The binder covers a mostly helical patch on a GNAT family acetyltransferase from Eubacteriales, where small and nonpolar side chains lie among charged ones, bordered by loops and a strand. Structures and outcomes here are computed, and statements about binding describe modelled interface quality, untested by experiment.

Target: MSGDERGMNRMQELPVITGQLVVLRPITDGDTGRIVTWRNTPSVMQNFIFREKFTPEMHRHWLATKVATGQVVQYIIEDKTDGRPVGSVYYRDVDHANRSAEYGIFIGEESARGKGFGTETARLFTDFGFTTLGLHRISLRLLAENLPARRSYEKAGFVLEGICRDMVVLDGQYRDVVFMAKLAGEGRNGDRTE

Starting antibody Fv: VH: EVQLVQSGAEVKKPGESLRISCKGSGYNFNESDIEWVRQMPGKGLEWMGDIFPFDSDKNYSPSFQGHVTISADKSISTAYLQWSSLKASDTAMYYCARFYSTPDEYDIYWGQGTLVTVSS VL: DIVMTQTPLSLPVTPGEPASISCKSSQSLYSRLLKKEMLTWYLQKPGQSPQLLIYWASNRDSGVPDRFSGSGSGTDFTLKISRVEAEDVGVYYCQNNHQAPKTFGQGTKLEIK

Co-folded model of the target and the binder:
């Protein structure tokens, strides 16, 4: 018998991930209202490449076509102290052949920002990506002016790969985009924490 | 009424470039997927990939990744399938389809197809 | 990639008789998020684009006659036609909608004897 016996039960479930500050749980259709509210909040929208109104119909289509098919792996971030949903974290462009994905996150509840939830989520979700999803490379993009997020990603072990000048137009102005990545095993040989 | 109108048949030589189009009307183009499907002569259907025009999110079948480019122009509600260098094996019928689904809905509408013939 | 296997590949049928087409997937097509079997059936009539027959394994599309029915779960799916009519001639495809690439079965050519 080989290691393939673990696949005899074709039913696979995504785990709940418990940290010190947050609990990460898989998204459901019951989250549609909060996702739409968060995505349309100005303080969240300012960090997105797209600034058009986000609708419940768009999100439910995303669930049925991207999340349901595994092209996206999406979780809800909950405050561990009271179970309140506060944001979302996800991988998009999941590529099983190259073992890579793009990381995204937003903390939609303003009262939940500045509490370390983003940093802990990045550590928990990248570990989940490497160990459970079998990813080798996790990448992300952010606006160059988002220095707090860049510092948070650096603390989580992401490494700068480049800056694309004038990559996007937002509110009639060109903006630079920073690309960062983390590779499986970078923290195992003492090169970096995490 | 939902309609997808594809560009006309093409006759090309190996090594030439080509872009074929799929124009959608009768629905919100930006909020549904456009999928591309190949059917080689006498063969079955092959999923090539898709695009979500709202944010240009794309997916490719591994068999077609690097061989074709899928794109969309939201301002004219049109999706494109493009080759930089055609091969004889690209001779096929190419369909676009509008796909919309939620937890409660499933809707797909097919274009009429574009025949591409690549021969010396 | 999920491999979709249809049987039979050729299906000659006498008008008025039933027909049955099997589709098996190499992995489960059940979506826990949607609570649906992510299997779609199409008919491609001669010279036409494919048309949707059945979605989520058992839901008939609007306008599809009730002589068409889909069933199955997990990895095993069946399309049945209770009384074949001449207009049912064409190639039937199952498709995986559970994971990209959204692979099709090889097709089953239904012909009138």
């Amino acid at each position: 018998m080989s290691g393939d016996e673990r696949g005899m039960n074709r039913m696979q479930e995504l785990p709940v991930i418990t940290g010190q500050l947050v609990v990460l749980r898989p998204i459901t259709d019951g989250d549609t209202g909060r996702i739409v509210t968060w995505r349309n909040t100005p303080s969240v929208m300012q960090n997105f490449i797209f600034r058009e109104k986000f609708t419940p119909e768009m999100h439910r289509h995303w669930l049925a076509t991207k999340v349901a098919t595994g092209q996206v792996v999406q979780y809800i971030i909950e405050d561990k102290t009271d179970g309140r949903p506060v944001g979302s974290v996800y991988y998009r462009d999941v590529d099983h052949a190259n073992r890579s994905a793009e990381y995204g996150i937003f903390i939609g509840e303003e009262s939940a920002r500045g509490k370390g939830f983003g940093t802990e989520t990045a550590r928990l979700f990248t570990d989940f990506g490497f160990t459970t999803l079998g990813l080798h490379r996790i990448s992300l993009r952010l606006l160059a002016e988002n220095l707090p997020a860049r510092r948070s990603y650096e603390k989580a072990g992401f490494v700068l790969e480049g800056i694309c000048r004038d990559m996007v137009v937002l509110d009639g102005q060109y903006r630079d985009v920073v690309f960062m990545a983390k590779l499986a095993g970078e923290g195992r040989n003492g090169d970096r924490t995490e | 009424e939902v309609q997808l109108v594809q560009s006309g048949a093409e006759v090309k030589k190996p090594g030439e470039s080509l872009r074929i189009s799929c124009k959608g009307s009768g629905y919100n183009f930006n909020e549904s997927d456009i999928e591309w499907v190949r059917q080689m002569p006498g063969k079955g259907l092959e999923w090539m990939g898709d695009i979500f025009p709202f944010d240009s999110d794309k997916n490719y079948s591994p068999s077609f990744q690097g061989h074709v480019t899928i794109s969309a122009d939201k301002s004219i509600s049109t999706a494109y399938l493009q080759w930089s260098s055609l091969k004889a094996s690209d001779t096929a019928m190419y369909y676009c389809a509008r796909f919309y689904s939620t937890p409660d809905e499933y809707d797909i509408y097919w274009g009429q197809g574009t025949l591409v013939t690549v021969s010396s | 990639d999920i491999v979709m296997t249809q049987t039979p590949l050729s299906l000659p049928v006498t008008p008025g008789e039933p027909a049955s087409i099997s589709c098996k997937s190499s992995q489960s097509l059940y979506s826990r998020l949607l609570k649906k079997e992510m299997l779609t059936w199409y008919l491609q009539k001669p010279g036409q684009s494919p048309q949707l027959l059945i979605y989520w394994a058992s839901n008939r599309d609007s306008g599809v006659p009730d002589r068409f029915s889909g069933s199955g779960s997990g990895t095993d799916f069946t399309l049945k036609i209770s009384r074949v009519e001449a207009e049912d001639v064409g190639v039937y495809y199952c498709q995986n909608n559970h994971q990209a690439p959204k692979t099709f079965g090889q097709g089953t050519k239904l012909e009138i004897k």

Numbering runs sequentially along each chain. Binder residues are marked VH or VL; unmarked residues belong to the target.

## Candidate 1

VH E31Y and VH T102Y put tyrosines at positions that rest against M58 and R60, respectively. The candidate ranks far lower than the start. The model cannot place it reliably, so contacts offer no explanation.

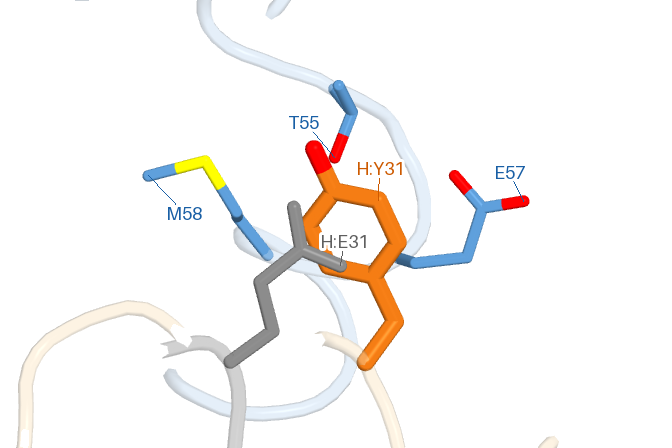
VH E31Y is shown near T55, E57 and M58, with the old side chain gray, the new one orange and target residues blue. Dashes in these pictures mark polar contacts in a single prediction; the text follows the consensus of the predictions, so the two can differ.

## Candidate 2

VH D55Y replaces an aspartate that touches F50 and forms a salt bridge with R92, while VH F99S removes a ring from T65. Predicted binding is about the same. The tyrosine meets F50 and W62 and hydrogen bonds to R39, perhaps offsetting the lost contacts; the serine only grazes H61.

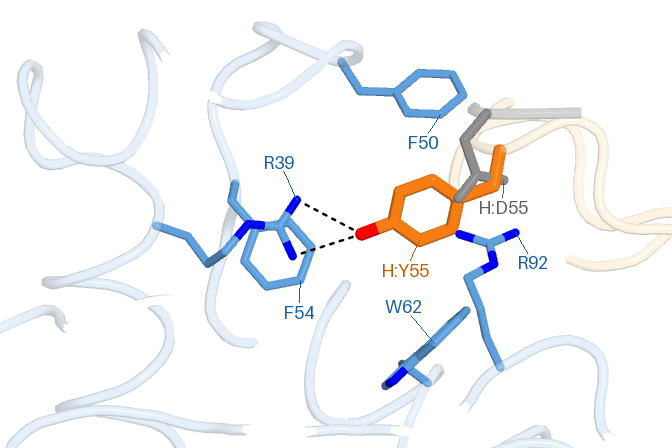
VH D55Y appears with target residues R39, F50, F54, W62 and R92.

## Candidate 3

VH N59T alters a hydrogen bond partner of Q71, and VH S101T a residue with a backbone hydrogen bond to H61. The ranking hardly moves. Both bonds survive, with VH T59 also bonding to K66 and VH T101 reaching A64. Extra contacts need not bring a gain.

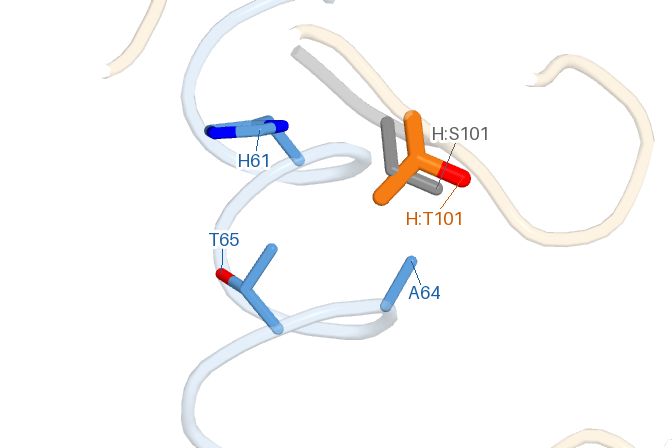
VH S101T is drawn beside H61, A64 and T65.

## Candidate 4

VH S101Q lengthens the serine bonded to H61, and VL H98V replaces a histidine at the fringe of A68 and T69. The pair is computed to be roughly neutral. Glutamine keeps the backbone bond and adds a hydrogen bond to the backbone of A64, while valine stays peripheral. A flexible, uncharged side chain apparently fits at VH 101.

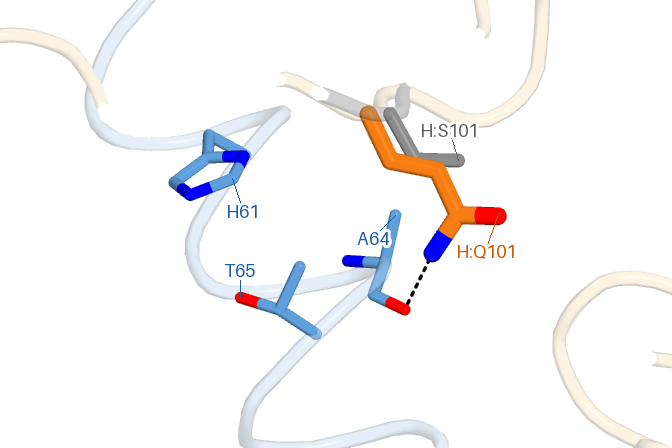
H61, A64 and T65 accompany VH S101Q.

## Candidate 5

VH F99W enlarges the ring on T65, and VH S101D adds charge to the position bonded to H61. By the model, binding is much less likely, and no dependable pose emerges. Crowding or a partly buried carboxylate could be responsible.

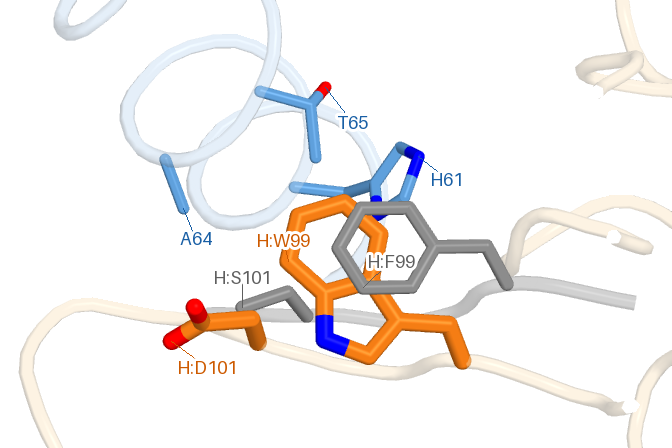
VH S101D and VH F99W appear with H61, A64 and T65.

## Candidate 6

VH F54P removes a phenyl ring from E52 and M58, while VL A100P replaces an alanine that just reaches Q71. This candidate is predicted to bind better and replaces the start as the running best. VH P54 only brushes F50, and VL P100 settles against Q71. Proline restricts the backbone and may steady these loops, though neither change is tested alone.

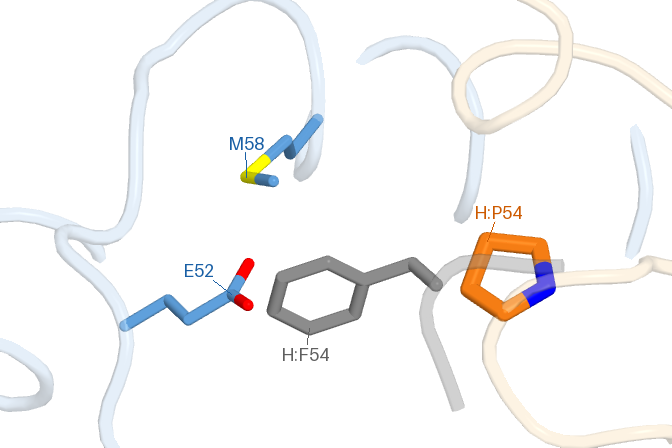
VH F54P is shown with E52 and M58.

## Candidate 7

With both prolines carried forward, VL L33Y replaces a leucine on L63, V67 and A68, and VL L34Y one on A64 and A68. The result ranks lower. The binder shifts: VL Y33 meets D29, L63 and A64, VL Y34 keeps only A64, and the salt bridges to R92 disappear. This nonpolar patch may accommodate a pair of bulky, hydroxyl-bearing rings poorly.

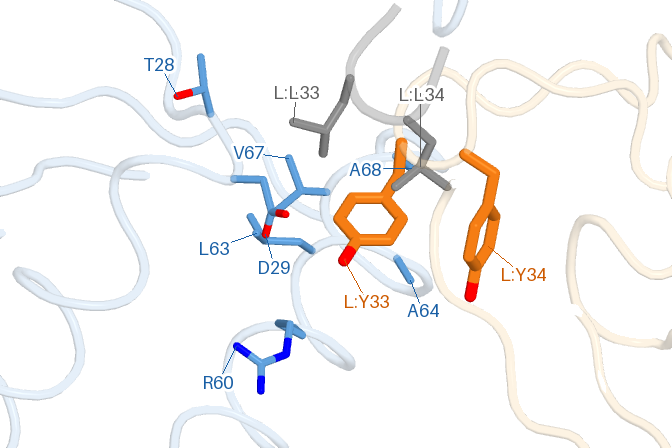
VL L33Y and VL L34Y appear with T28, D29, R60, L63, A64, V67 and A68.

## Candidate 8

VH F99W and VH Y100R change the rings lying on T65 and H61, respectively. The combination is computed to be strongly unfavorable. Tryptophan still touches T65, but arginine makes little contact with E57 or H61. Lost aromatic packing on H61 is a plausible cause, although the larger tryptophan may contribute.

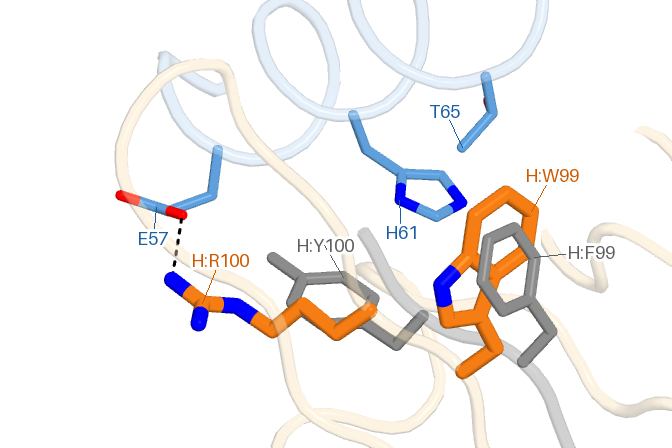
VH F99W and VH Y100R are drawn with E57, H61 and T65.

## Candidate 9

VH F52T takes a ring off H61, and VH N59S shortens the residue bonded to Q71. The candidate ranks about level with the running best. Threonine scarcely reaches K66, and serine only skims Q71. VH D33 now lies against H61, possibly compensating.

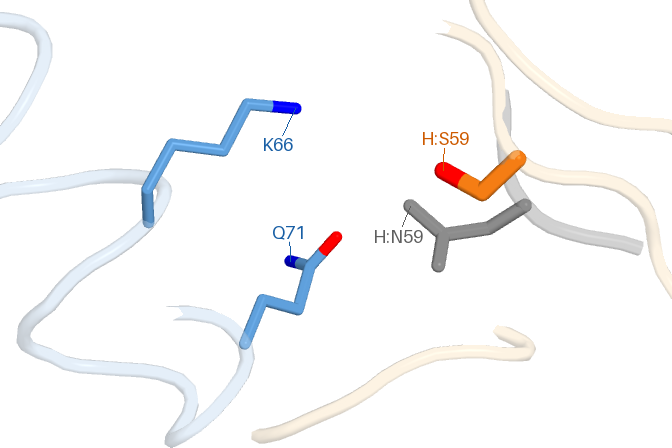
VH N59S is shown beside K66 and Q71.

## Candidate 10

VL S31D replaces a serine lightly touching A68, and VL L33I reshapes the leucine on L63, V67 and A68. Predicted binding is far worse. Aspartate lies against A68, while isoleucine keeps V67 and A68 but loses L63. Either a charge beside a nonpolar surface or the reduced packing could explain the decline.

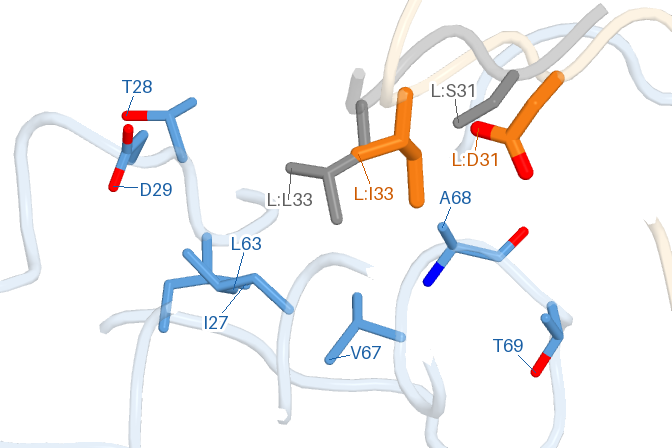
VL L33I and VL S31D appear with I27, T28, D29, L63, V67, A68 and T69.

## Candidate 11

VH D33Y and VH S101L change residues that hydrogen bond to H61 in the running best, the latter through a backbone bond. The model finds binding less likely. Both new side chains touch T65, and leucine keeps the backbone bond and reaches A64. Salt bridges rearrange and VH F99 loses T65, suggesting that the added bulk displaces existing contacts.

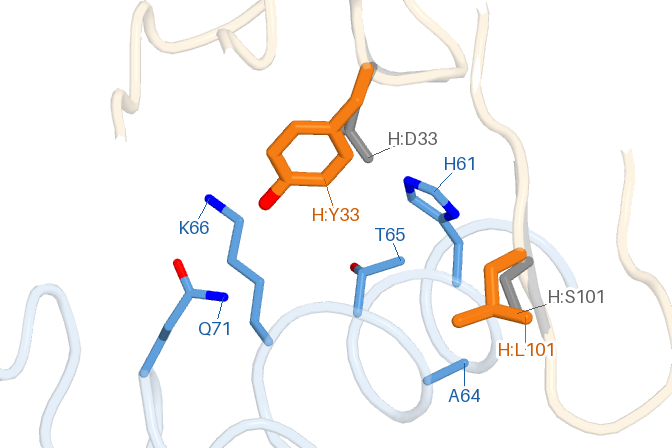
VH S101L and VH D33Y are shown with H61, A64, T65, K66 and Q71.

## Candidate 12

VH S101Y puts a ring at the position bonded to H61, and VL L34Q makes the residue on A64 and A68 polar. The candidate ranks much lower, and its placement is uncertain. Tyrosine may lack room against the helix, and glutamine may suit the alanines poorly.

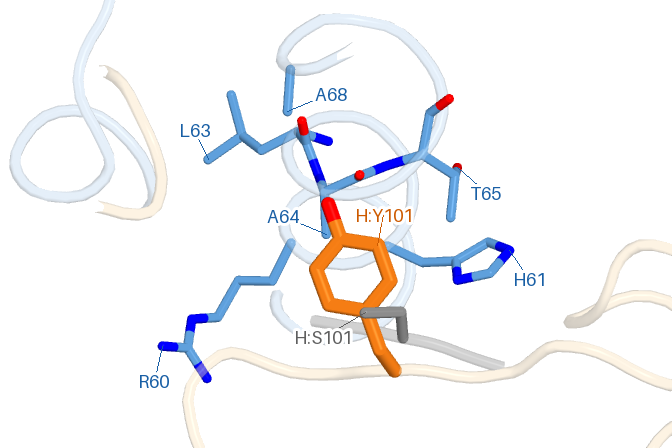
VH S101Y is laid onto the earlier design's pose beside R60, H61, L63, A64, T65 and A68.

## Candidate 13

VH Y100E exchanges the ring on H61 for an acid, and VL S28Q changes a serine without a consistent target contact. The pair is predicted to bind far worse. With no reliable pose, the cause is uncertain, but the lost ring is the likelier one.

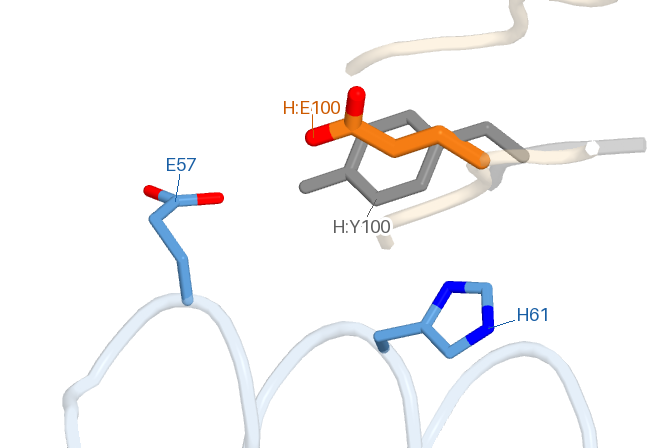
VH Y100E appears with E57 and H61.

## Candidate 14

VL R32K changes an arginine resting on Q12 and E13, and VL P100A restores alanine beside Q71. The ranking is essentially unchanged, and the running best stays. Lysine forms a salt bridge with E13, and alanine still touches Q71. This hints that VH F54P mattered more in candidate 6, unless the lysine masks a loss.

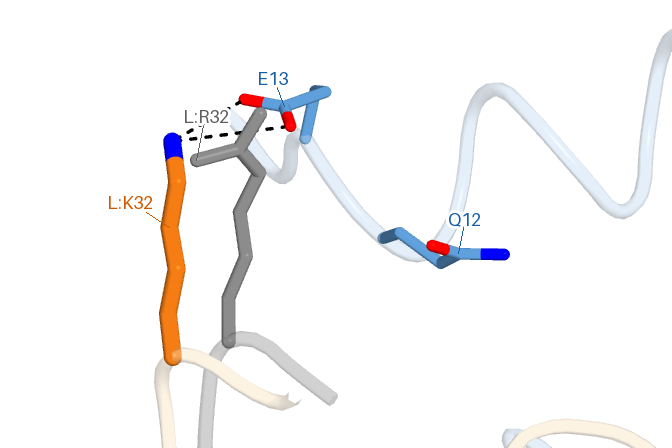
VL R32K is drawn with Q12 and E13.

## Candidate 15

VH Y100K replaces the tyrosine on H61, and VL S28P a serine with no lasting target contact. Binding is far less likely by the model, which settles on no trustworthy pose. Charges of either sign have now fared poorly at VH 100, suggesting that tyrosine matters there, although each came with another change.

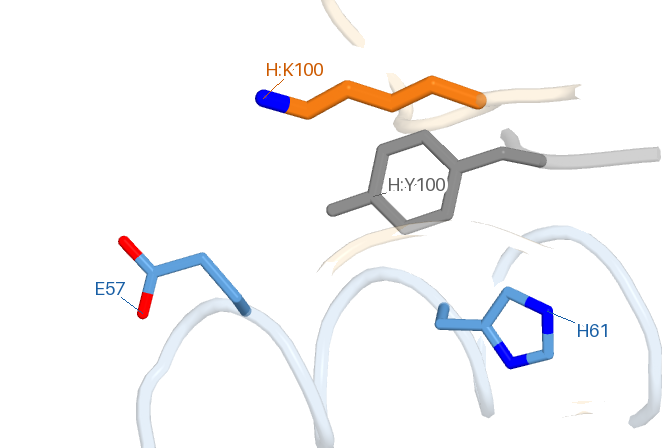
E57 and H61 are shown with VH Y100K.

## Candidate 16

VL L33F replaces the leucine on L63, V67 and A68, and VL N97F an asparagine that grazes T69. The candidate ranks higher and becomes the running best. VL F33 keeps the leucine's partners, while VL F97 remains marginal. Elsewhere, VH K74 reaches E52 and VH D55 loses its salt bridge to R92. A ring without a hydroxyl may fill the nonpolar patch better, but an indirect effect of VL F97 is also possible.

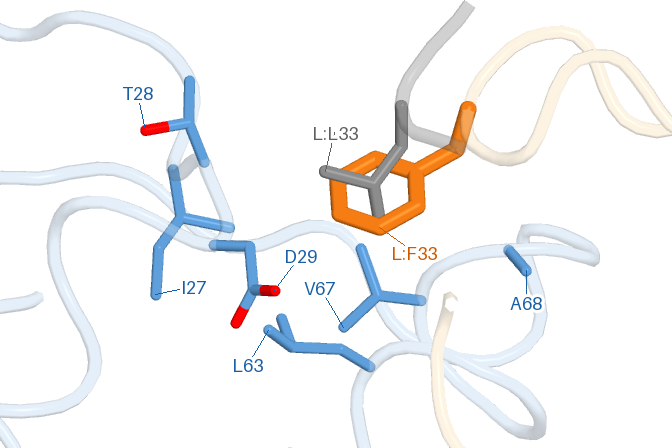
VL L33F appears with I27, T28, D29, L63, V67 and A68.

## Candidate 17

VL Y30W enlarges a residue with no regular target partner, and VL M38F replaces a methionine on T69. Predicted binding changes little, so neither is kept. VL F38 touches both A68 and T69, while VL W30 still finds no stable partner. The wider contact apparently adds little.

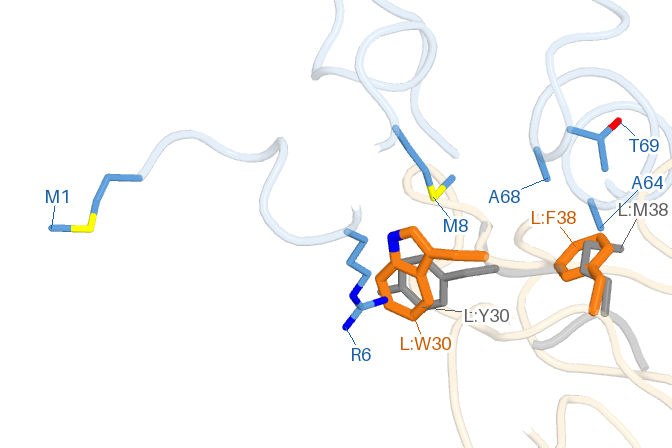
VL M38F and VL Y30W are drawn with M1, R6, M8, A64, A68 and T69.

## The resulting design

Candidate 16 is the overall best. It carries VH F54P, VL L33F, VL N97F and VL A100P, and is predicted to bind far better than the start, with a confidently modelled interface.

Final sequence: VH: EVQLVQSGAEVKKPGESLRISCKGSGYNFNESDIEWVRQMPGKGLEWMGDIFPPDSDKNYSPSFQGHVTISADKSISTAYLQWSSLKASDTAMYYCARFYSTPDEYDIYWGQGTLVTVSS VL: DIVMTQTPLSLPVTPGEPASISCKSSQSLYSRFLKKEMLTWYLQKPGQSPQLLIYWASNRDSGVPDRFSGSGSGTDFTLKISRVEAEDVGVYYCQNFHQPPKTFGQGTKLEIK

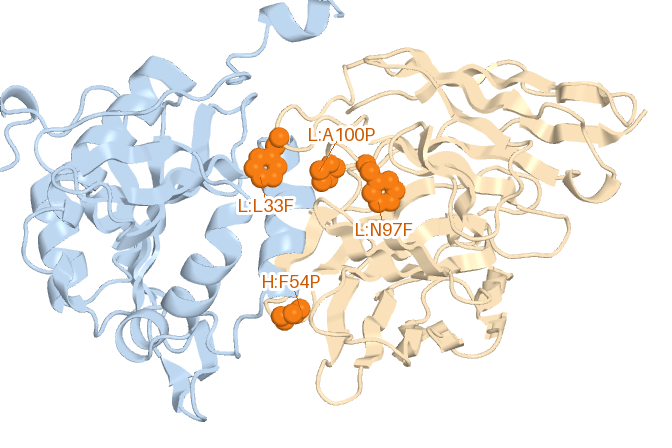
The final complex shows the target in pale blue, the binder in pale orange and side chains differing from the start as orange spheres.

## What this target wants

The predictions favor a binder that follows the helical surface from E57 to T69. In the final model, VH Y100 lays an aromatic ring against H61 and hydrogen bonds to the backbone of E57. VH S101 makes a backbone bond to H61, with uncharged, polar threonine and glutamine also tolerated there. On either side, acidic VH D104 and VH D57 pair with R60 and K66.

The patch formed by L63, A64, V67 and A68 appears to prefer nonpolar partners: phenylalanine or leucine at VL 33, and leucine at VL 34. Proline suits VH 54 near F50 and M58, while VH 52, VH 55 and VH 59 allow some variation.

The predictions discourage charge at VH 100, tryptophan at VH 99, and aspartate, leucine or tyrosine at VH 101. They also argue against isoleucine at VL 33 and added polarity over the nonpolar patch. Because every candidate pairs its changes, these preferences for individual positions remain inferences.